# Substitutions in an antibody Fv against a Campylobacter formyltransferase domain-containing protein

The binder covered a surface of loops and neighbouring helices on a formyltransferase domain-containing protein from Campylobacter, where hydrophobic side chains lay among polar and charged ones. The sequence used may represent a single domain of that protein.

Target: MNEVKEIFVSIGRDDINESMGSLLSCGVIDSMDIMALVSAIENRYKKSLDAQFITRDSFESFEAIKDMIDRAFGS

Starting antibody Fv: VH: QVQLVQSGAEVKKPGASVKVSCKASGYAFTAYFLHWVRQAPGQGLEWMGRIYPYNGITKYAPRLQDRVTMTRDTSTSTVYMELSSLRSEDTAVYYCARNYLFGLDYWGQGTTVTVSS VL: DVVMTQSPLSLPVTLGQPASISCKSSQSLVDILGIIALNWFQQRPGQSPRRLIYWASYRDSGVPDRFSGSGSGTDFTLKISRVEAEDVGVYYCMQSVAYPLTFGQGTRLEIK

Here is the predicted structure of the unmutated complex.
Amino acid sequence: MNEVKEIFVSIGRDDINESMGSLLSCGVIDSMDIMALVSAIENRYKKSLDAQFITRDSFESFEAIKDMIDRAFGS
Amino acid sequence: QVQLVQSGAEVKKPGASVKVSCKASGYAFTAYFLHWVRQAPGQGLEWMGRIYPYNGITKYAPRLQDRVTMTRDTSTSTVYMELSSLRSEDTAVYYCARNYLFGLDYWGQGTTVTVSS
Amino acid sequence: DVVMTQSPLSLPVTLGQPASISCKSSQSLVDILGIIALNWFQQRPGQSPRRLIYWASYRDSGVPDRFSGSGSGTDFTLKISRVEAEDVGVYYCMQSVAYPLTFGQGTRLEIK
């Protein structure tokens, strides 16, 4: 998941790795991180991220974030 | 089953330091943030800070940030909280607690620290 | 800092009767994901706190169903439908929407 890693690095979270799970549930990322991730995703893809995709489950792992991006933007 | 087992009670003089340990078992130690919360006698709960055991990154309560240090040893699944320049108002029970679902789901048994002249 | 205000601070209750504890926050506890970052804890005499409720209304594992949480935004309530002798203790709300994490002052529940 190089693109998700790049997104985390862009918000100052280069400590987050693909091997990590339950990011939100276990407190590894917080609400401010989610706001920054949404903004970084929108800037990278030049598209608005619809609120229906901004859910707890979408932010629990690199795989979940990638899956959300694919569903939202049709990749 | 999740357990957080803390070190024993401490009696300290003003100006000294104390280091309390919290040994975790029954879960993936590095995957969950661990918090420290204290409770002065007859008083409520005060959050002191938290540590991410995976990489040791910390966040401290602003009131305590100049005196508190949190560390971990992943080989023993143990977190430490050290409070320096102790004062009588630091007399409290100190708890470690695991972060899960935006709260503190498992708590250690508490460590009483008494600061007296 | 988010200020958490509990009422009442002392709550004498007759066994078998309901109890209700209020917690109010100085700002909304709803995050960008719609999660309500409000927790309730019980601390029995001489014991560590125990989480009862997370996300304002979800009972933690092993918590009796006589405990229920409700509320949104800034106004939250913990209810005990029928108080038992084992429910004596101090109850705290806590917010986790922002650092530092902050607790209410506590509500001491006693059997009268």

All structures and binding outcomes described here were predicted by computation, and none was measured. Residues were numbered sequentially along each chain, without an antibody numbering scheme. Each trial modified the current lead, initially the starting Fv, and was compared with it.

Trial 1. Under heavy-chain Tyr100→Gln, the predicted interface became far weaker. The tyrosine, in CDR-H3, had rested against target Ser25 and Cys26, whereas the variant could not be placed reliably on the target. The broad aromatic face probably supplied packing that a flexible amide could not.

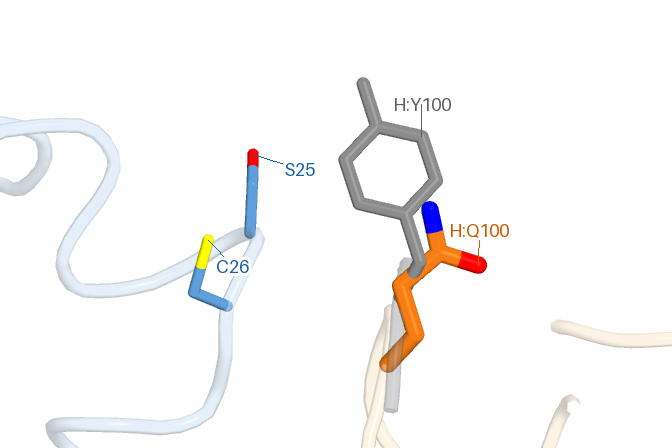
Heavy-chain Tyr100→Gln beside target Ser25 and Cys26, with the old side chain gray, the new one orange and target residues blue. These views use one predicted model apiece and draw its polar contacts as dashes; only those that persist from model to model count as bonds in the text.

Trial 2. With heavy-chain Tyr32→Trp + heavy-chain Asn55→Asp + light-chain Leu33→Ile, the Fv was predicted to bind far less strongly. The tyrosine had touched target Cys26, the asparagine had hydrogen-bonded to target Asp15, and the leucine had met target Leu24, Ile34, Ile54, Thr55 and Phe59. No dependable binding geometry emerged. Repulsion between the aspartates was plausible, but no substitution could be blamed individually.

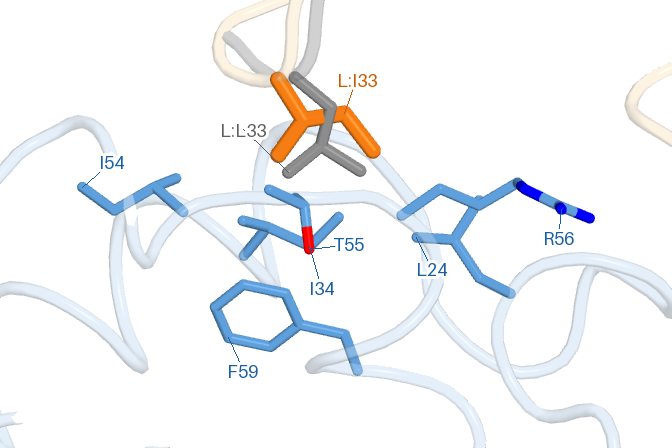
Light-chain Leu33→Ile among target Leu24, Ile34, Ile54 and Phe59.

Trial 3. The modelled outcome of heavy-chain Asn99→Tyr + light-chain Leu33→Thr was improved binding, and the variant became the current lead. In CDR-H3, tyrosine packed against target Cys26 and Gly27, which asparagine had only grazed. In CDR-L1, threonine kept target Ile34, Ile54 and Thr55, gave up Leu24 and Phe59, and reached Arg56. Heavy-chain Leu101 lost its packing against target Ser25. The new ring may have outweighed these losses, although neither substitution was tested alone.

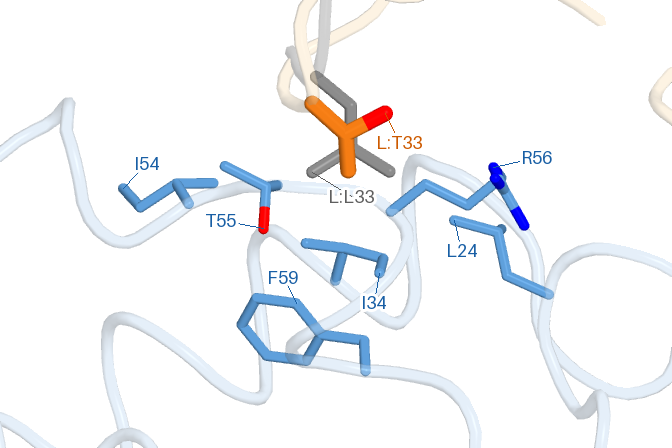
Light-chain Leu33→Thr near target Ile34, Ile54, Thr55 and Arg56.

Trial 4. For heavy-chain Phe33→Ala, the direction of predicted binding was upward, and the substitution was kept. This CDR-H1 residue lost contact with target Val28 but retained its main-chain hydrogen bond to the backbone of target Cys26 and its contact with Gly27. Heavy-chain Tyr99 gained packing against target Ser25, suggesting that removing bulk let the neighbouring loop settle more closely.

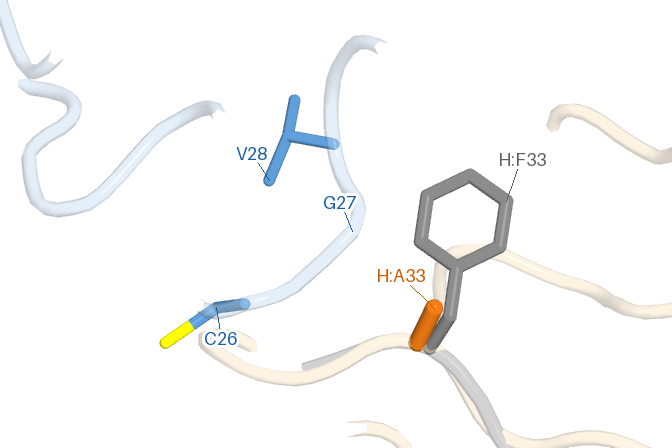
Heavy-chain Phe33→Ala beside target Cys26, Gly27 and Val28.

Trial 5. Computed binding strength for heavy-chain Tyr52→Leu + heavy-chain Tyr99→Arg + light-chain Ile35→Tyr was lower than for the current lead. Leucine lost the ring's packing against target Met20 and Val28, and arginine only brushed target Ser25, Cys26 and Gly27. The light-chain tyrosine still met target Arg56. The heavy-chain losses offered a likely explanation, despite new contacts from heavy-chain Tyr54.

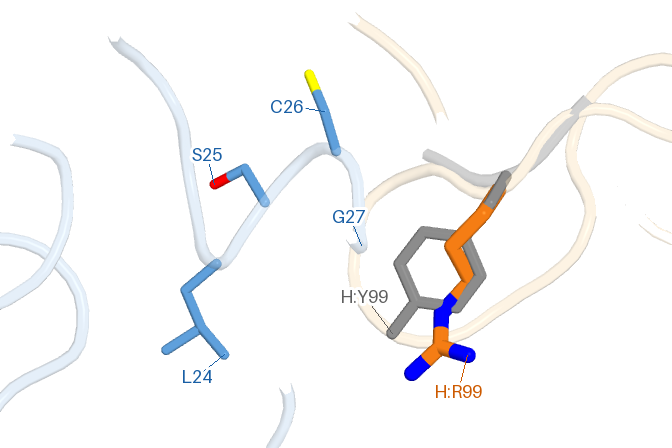
Heavy-chain Tyr99→Arg beside target Ser25, Cys26 and Gly27.

Trial 6. Under heavy-chain Tyr52→Ile + heavy-chain Phe102→Gly, the predicted interface became neither clearly stronger nor weaker, and the current lead stood. Isoleucine, in CDR-H2, held target Val28 but released Met20. Glycine removed the CDR-H3 ring that had covered target Leu24, while light-chain Tyr99 gained a hydrogen bond to target Asp30.

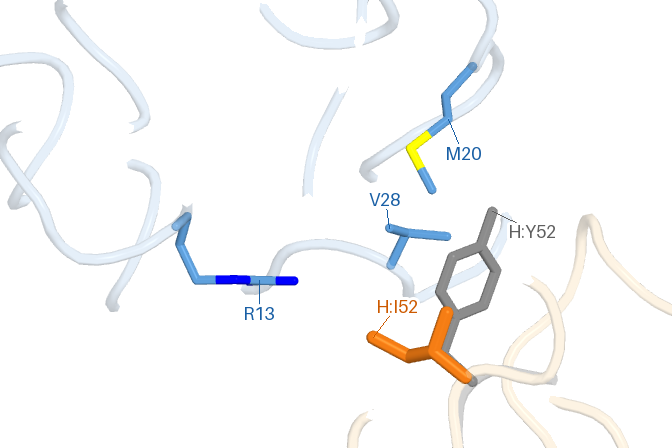
Heavy-chain Tyr52→Ile near target Arg13, Met20 and Val28.

Trial 7. With heavy-chain Tyr52→Ile alone, the Fv was predicted to bind more strongly, and it became the current lead. Contact with target Val28 again persisted without Met20, so the contacts did not explain the gain. Comparison with trial 6 suggested that losing heavy-chain Phe102 had cancelled the benefit there.

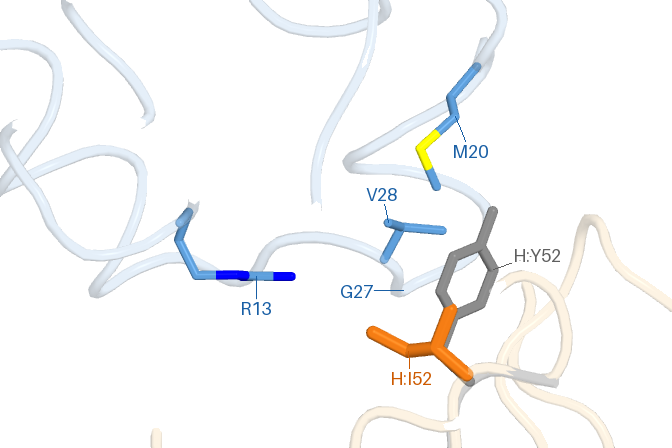
Heavy-chain Tyr52→Ile with target Met20, Gly27 and Val28.

Trial 8. The computed outcome of heavy-chain Tyr99→Glu was a large loss of binding. Glutamate kept contact with target Gly27 but not Ser25 or Cys26, and heavy-chain Tyr54 lost a hydrogen bond to target Ser19. A carboxylate, which is costly to strip of water, probably suited this uncharged stretch poorly.

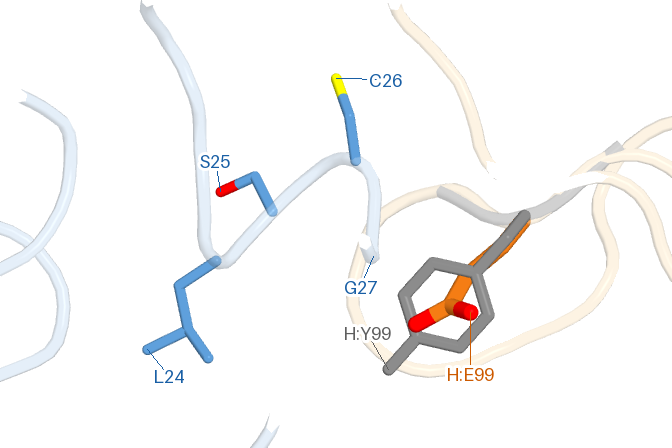
Heavy-chain Tyr99→Glu beside target Ser25, Cys26 and Gly27.

Trial 9. For light-chain Thr33→Asn, predicted binding moved downward. Asparagine still met target Thr55 and Arg56 but left Ile34 and Ile54. Threonine's methyl group presumably matched those hydrophobic side chains better than an amide did.

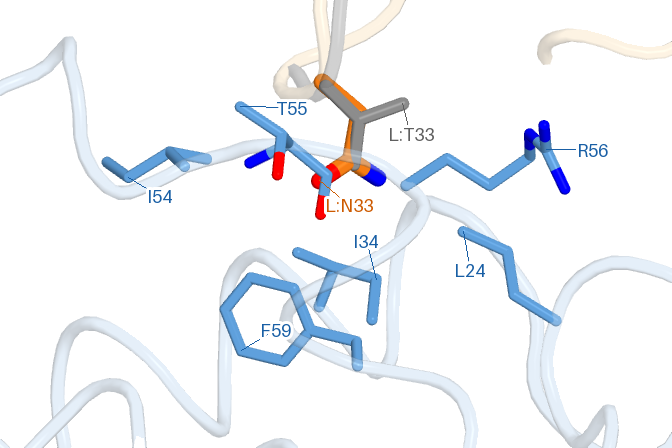
Light-chain Thr33→Asn near target Ile34, Ile54, Thr55 and Arg56.

Trial 10. Expected binding strength for heavy-chain Ala33→Tyr was far lower than for the current lead. Alanine had bonded to the backbone of target Cys26 and touched Gly27, whereas the variant's placement was uncertain. Together with the earlier preference for alanine over phenylalanine, this suggested limited room for a ring.

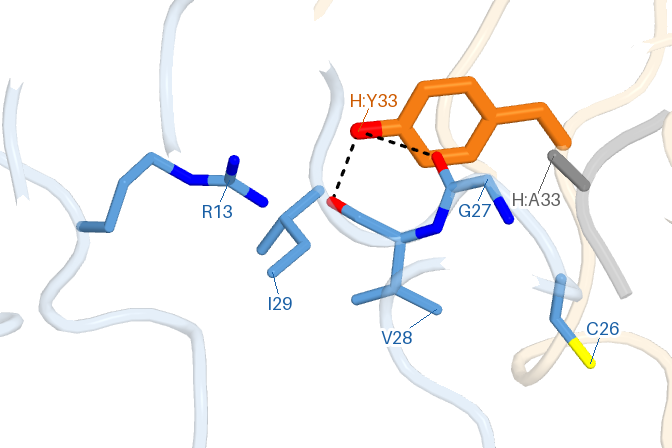
Heavy-chain Ala33→Tyr beside target Cys26, Gly27 and Val28.

Trial 11. Under heavy-chain Asn55→Arg + light-chain Asp31→His, the modelled interface became weaker. Arginine lay against target Asp15 without asparagine's hydrogen bonds, while histidine kept the bond to target Ser31 and reached Leu24. Heavy-chain Arg50 gained a salt bridge to target Asp30, but contacts with target Ser19 and Ile34 were lost elsewhere. The effects of the two substitutions could not be separated.

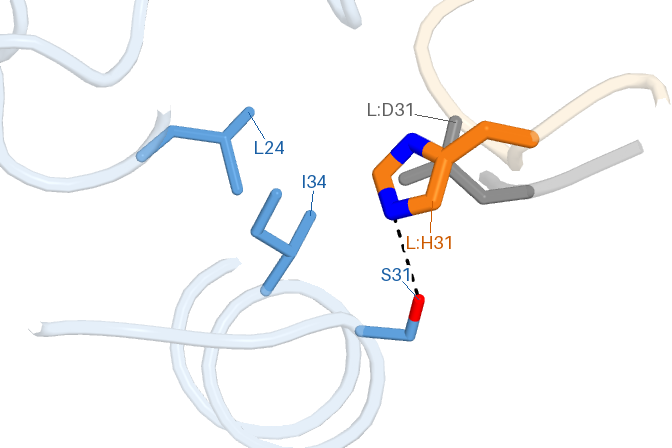
Light-chain Asp31→His near target Leu24, Ser31 and Ile34.

Trial 12. With heavy-chain Ala31→Lys + heavy-chain Asn55→Thr + light-chain Ile35→Thr, the Fv was predicted to bind more strongly, and all three were carried forward. Lysine packed against target Cys26, and the light-chain threonine packed against and hydrogen-bonded to target Arg56, both replacing marginal contacts. Heavy-chain Thr55 touched target Asp15 without the former hydrogen bonds, and heavy-chain Tyr54 lost its bond to target Asn17. The new contacts may have compensated, but the gain could be assigned only to the combination.

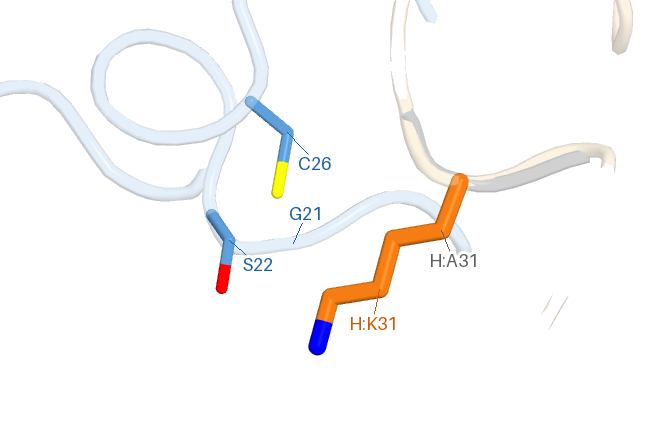
Heavy-chain Ala31→Lys near target Gly21, Ser22 and Cys26.

Trial 13. The predicted outcome of heavy-chain Tyr32→His + heavy-chain Tyr54→Glu was essentially unchanged binding, and neither was adopted. Histidine preserved the contact with target Cys26. Glutamate stayed against target Met20 but lost the hydrogen bond to Ser19, suggesting that this bond was dispensable here.

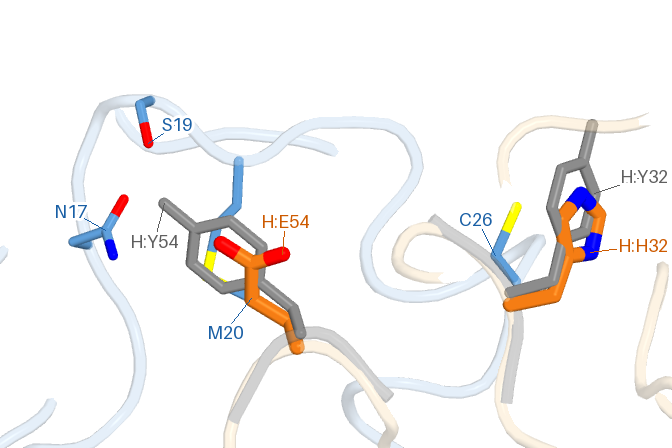
Heavy-chain Tyr54→Glu + heavy-chain Tyr32→His with target Asn17, Ser19, Met20 and Cys26.

Trial 14. For heavy-chain Tyr32→His alone, computed binding showed no clear shift, and the current lead was retained. Either ring rested against target Cys26, so the smaller one appeared sufficient. This also implied that the glutamate in trial 13 had been roughly neutral.

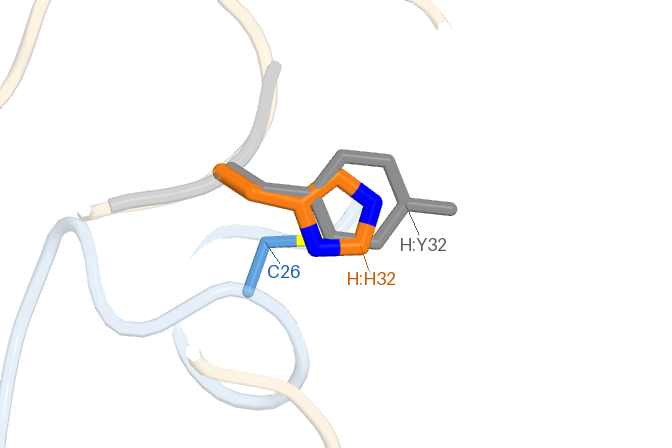
Heavy-chain Tyr32→His beside target Cys26.

Trial 15. Modelled binding strength for heavy-chain Ala33→Pro was far below that of the current lead. Proline touched target Cys26, but the backbone hydrogen bond and the contact with target Gly27 disappeared, as did some light-chain packing. Proline has no backbone NH to donate, which probably accounted for the loss.

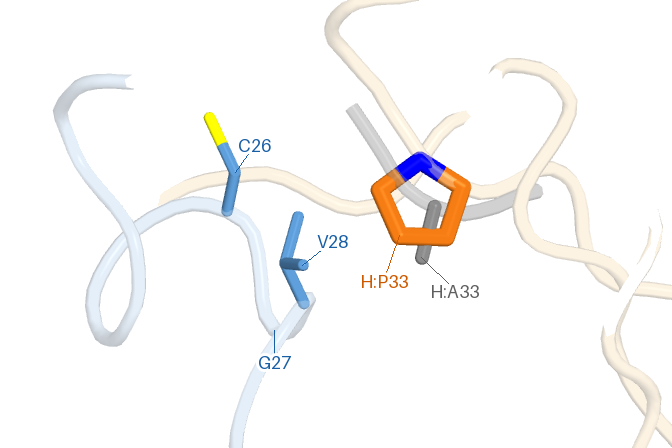
Heavy-chain Ala33→Pro beside target Cys26, Gly27 and Val28.

Trial 16. Under heavy-chain Tyr32→His + light-chain Leu101→Tyr, the predicted interface stayed about as strong, and the pair was not kept. Histidine again met target Cys26, and neither leucine nor tyrosine at the CDR-L3 position engaged the target consistently.

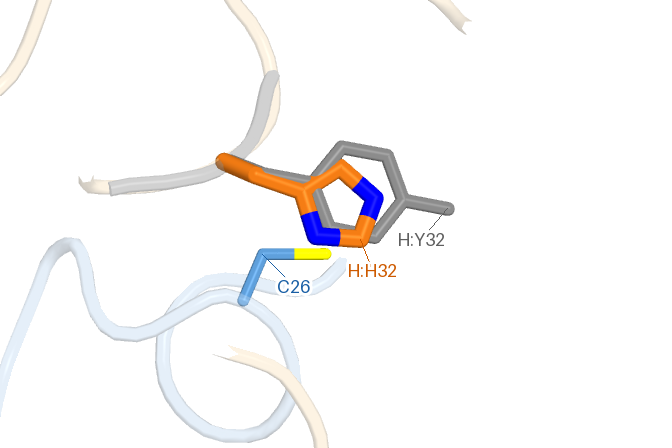
Heavy-chain Tyr32→His with target Cys26.

The best design overall came from trial 12 and was predicted to bind far better than the starting Fv, with a confidently modelled interface. It carried heavy-chain Ala31→Lys + Phe33→Ala + Tyr52→Ile + Asn55→Thr + Asn99→Tyr and light-chain Leu33→Thr + Ile35→Thr.

Final design: VH: QVQLVQSGAEVKKPGASVKVSCKASGYAFTKYALHWVRQAPGQGLEWMGRIIPYTGITKYAPRLQDRVTMTRDTSTSTVYMELSSLRSEDTAVYYCARYYLFGLDYWGQGTTVTVSS VL: DVVMTQSPLSLPVTLGQPASISCKSSQSLVDITGTIALNWFQQRPGQSPRRLIYWASYRDSGVPDRFSGSGSGTDFTLKISRVEAEDVGVYYCMQSVAYPLTFGQGTRLEIK

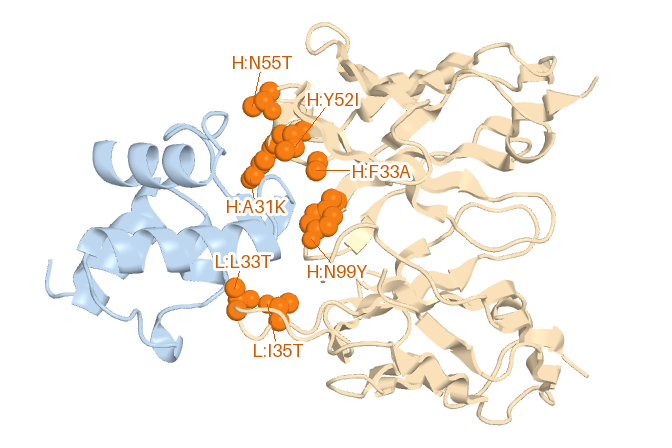
The whole final complex, with the target pale blue, the binder pale orange and side chains that differ from the start as orange spheres.

The predictions favored a binder that fitted closely around target Leu24 through Val28, held by backbone hydrogen bonds from heavy-chain Ala33 and Leu101. In the heavy chain, they favored a small residue with a free backbone NH at position 33, tyrosines at 99 and 100, isoleucine at 52 and probably phenylalanine at 102. Heavy-chain positions 32 and 54 were more tolerant. In the light chain, threonine suited position 33 better than asparagine, apparently by reaching the target's isoleucines. Light-chain Thr35, bonded to target Arg56, was favored in combination with heavy-chain Lys31 and Thr55. The clearest changes to avoid, according to the predictions, were in the heavy chain: a bulky ring or proline at 33, glutamate at 99 and glutamine at 100.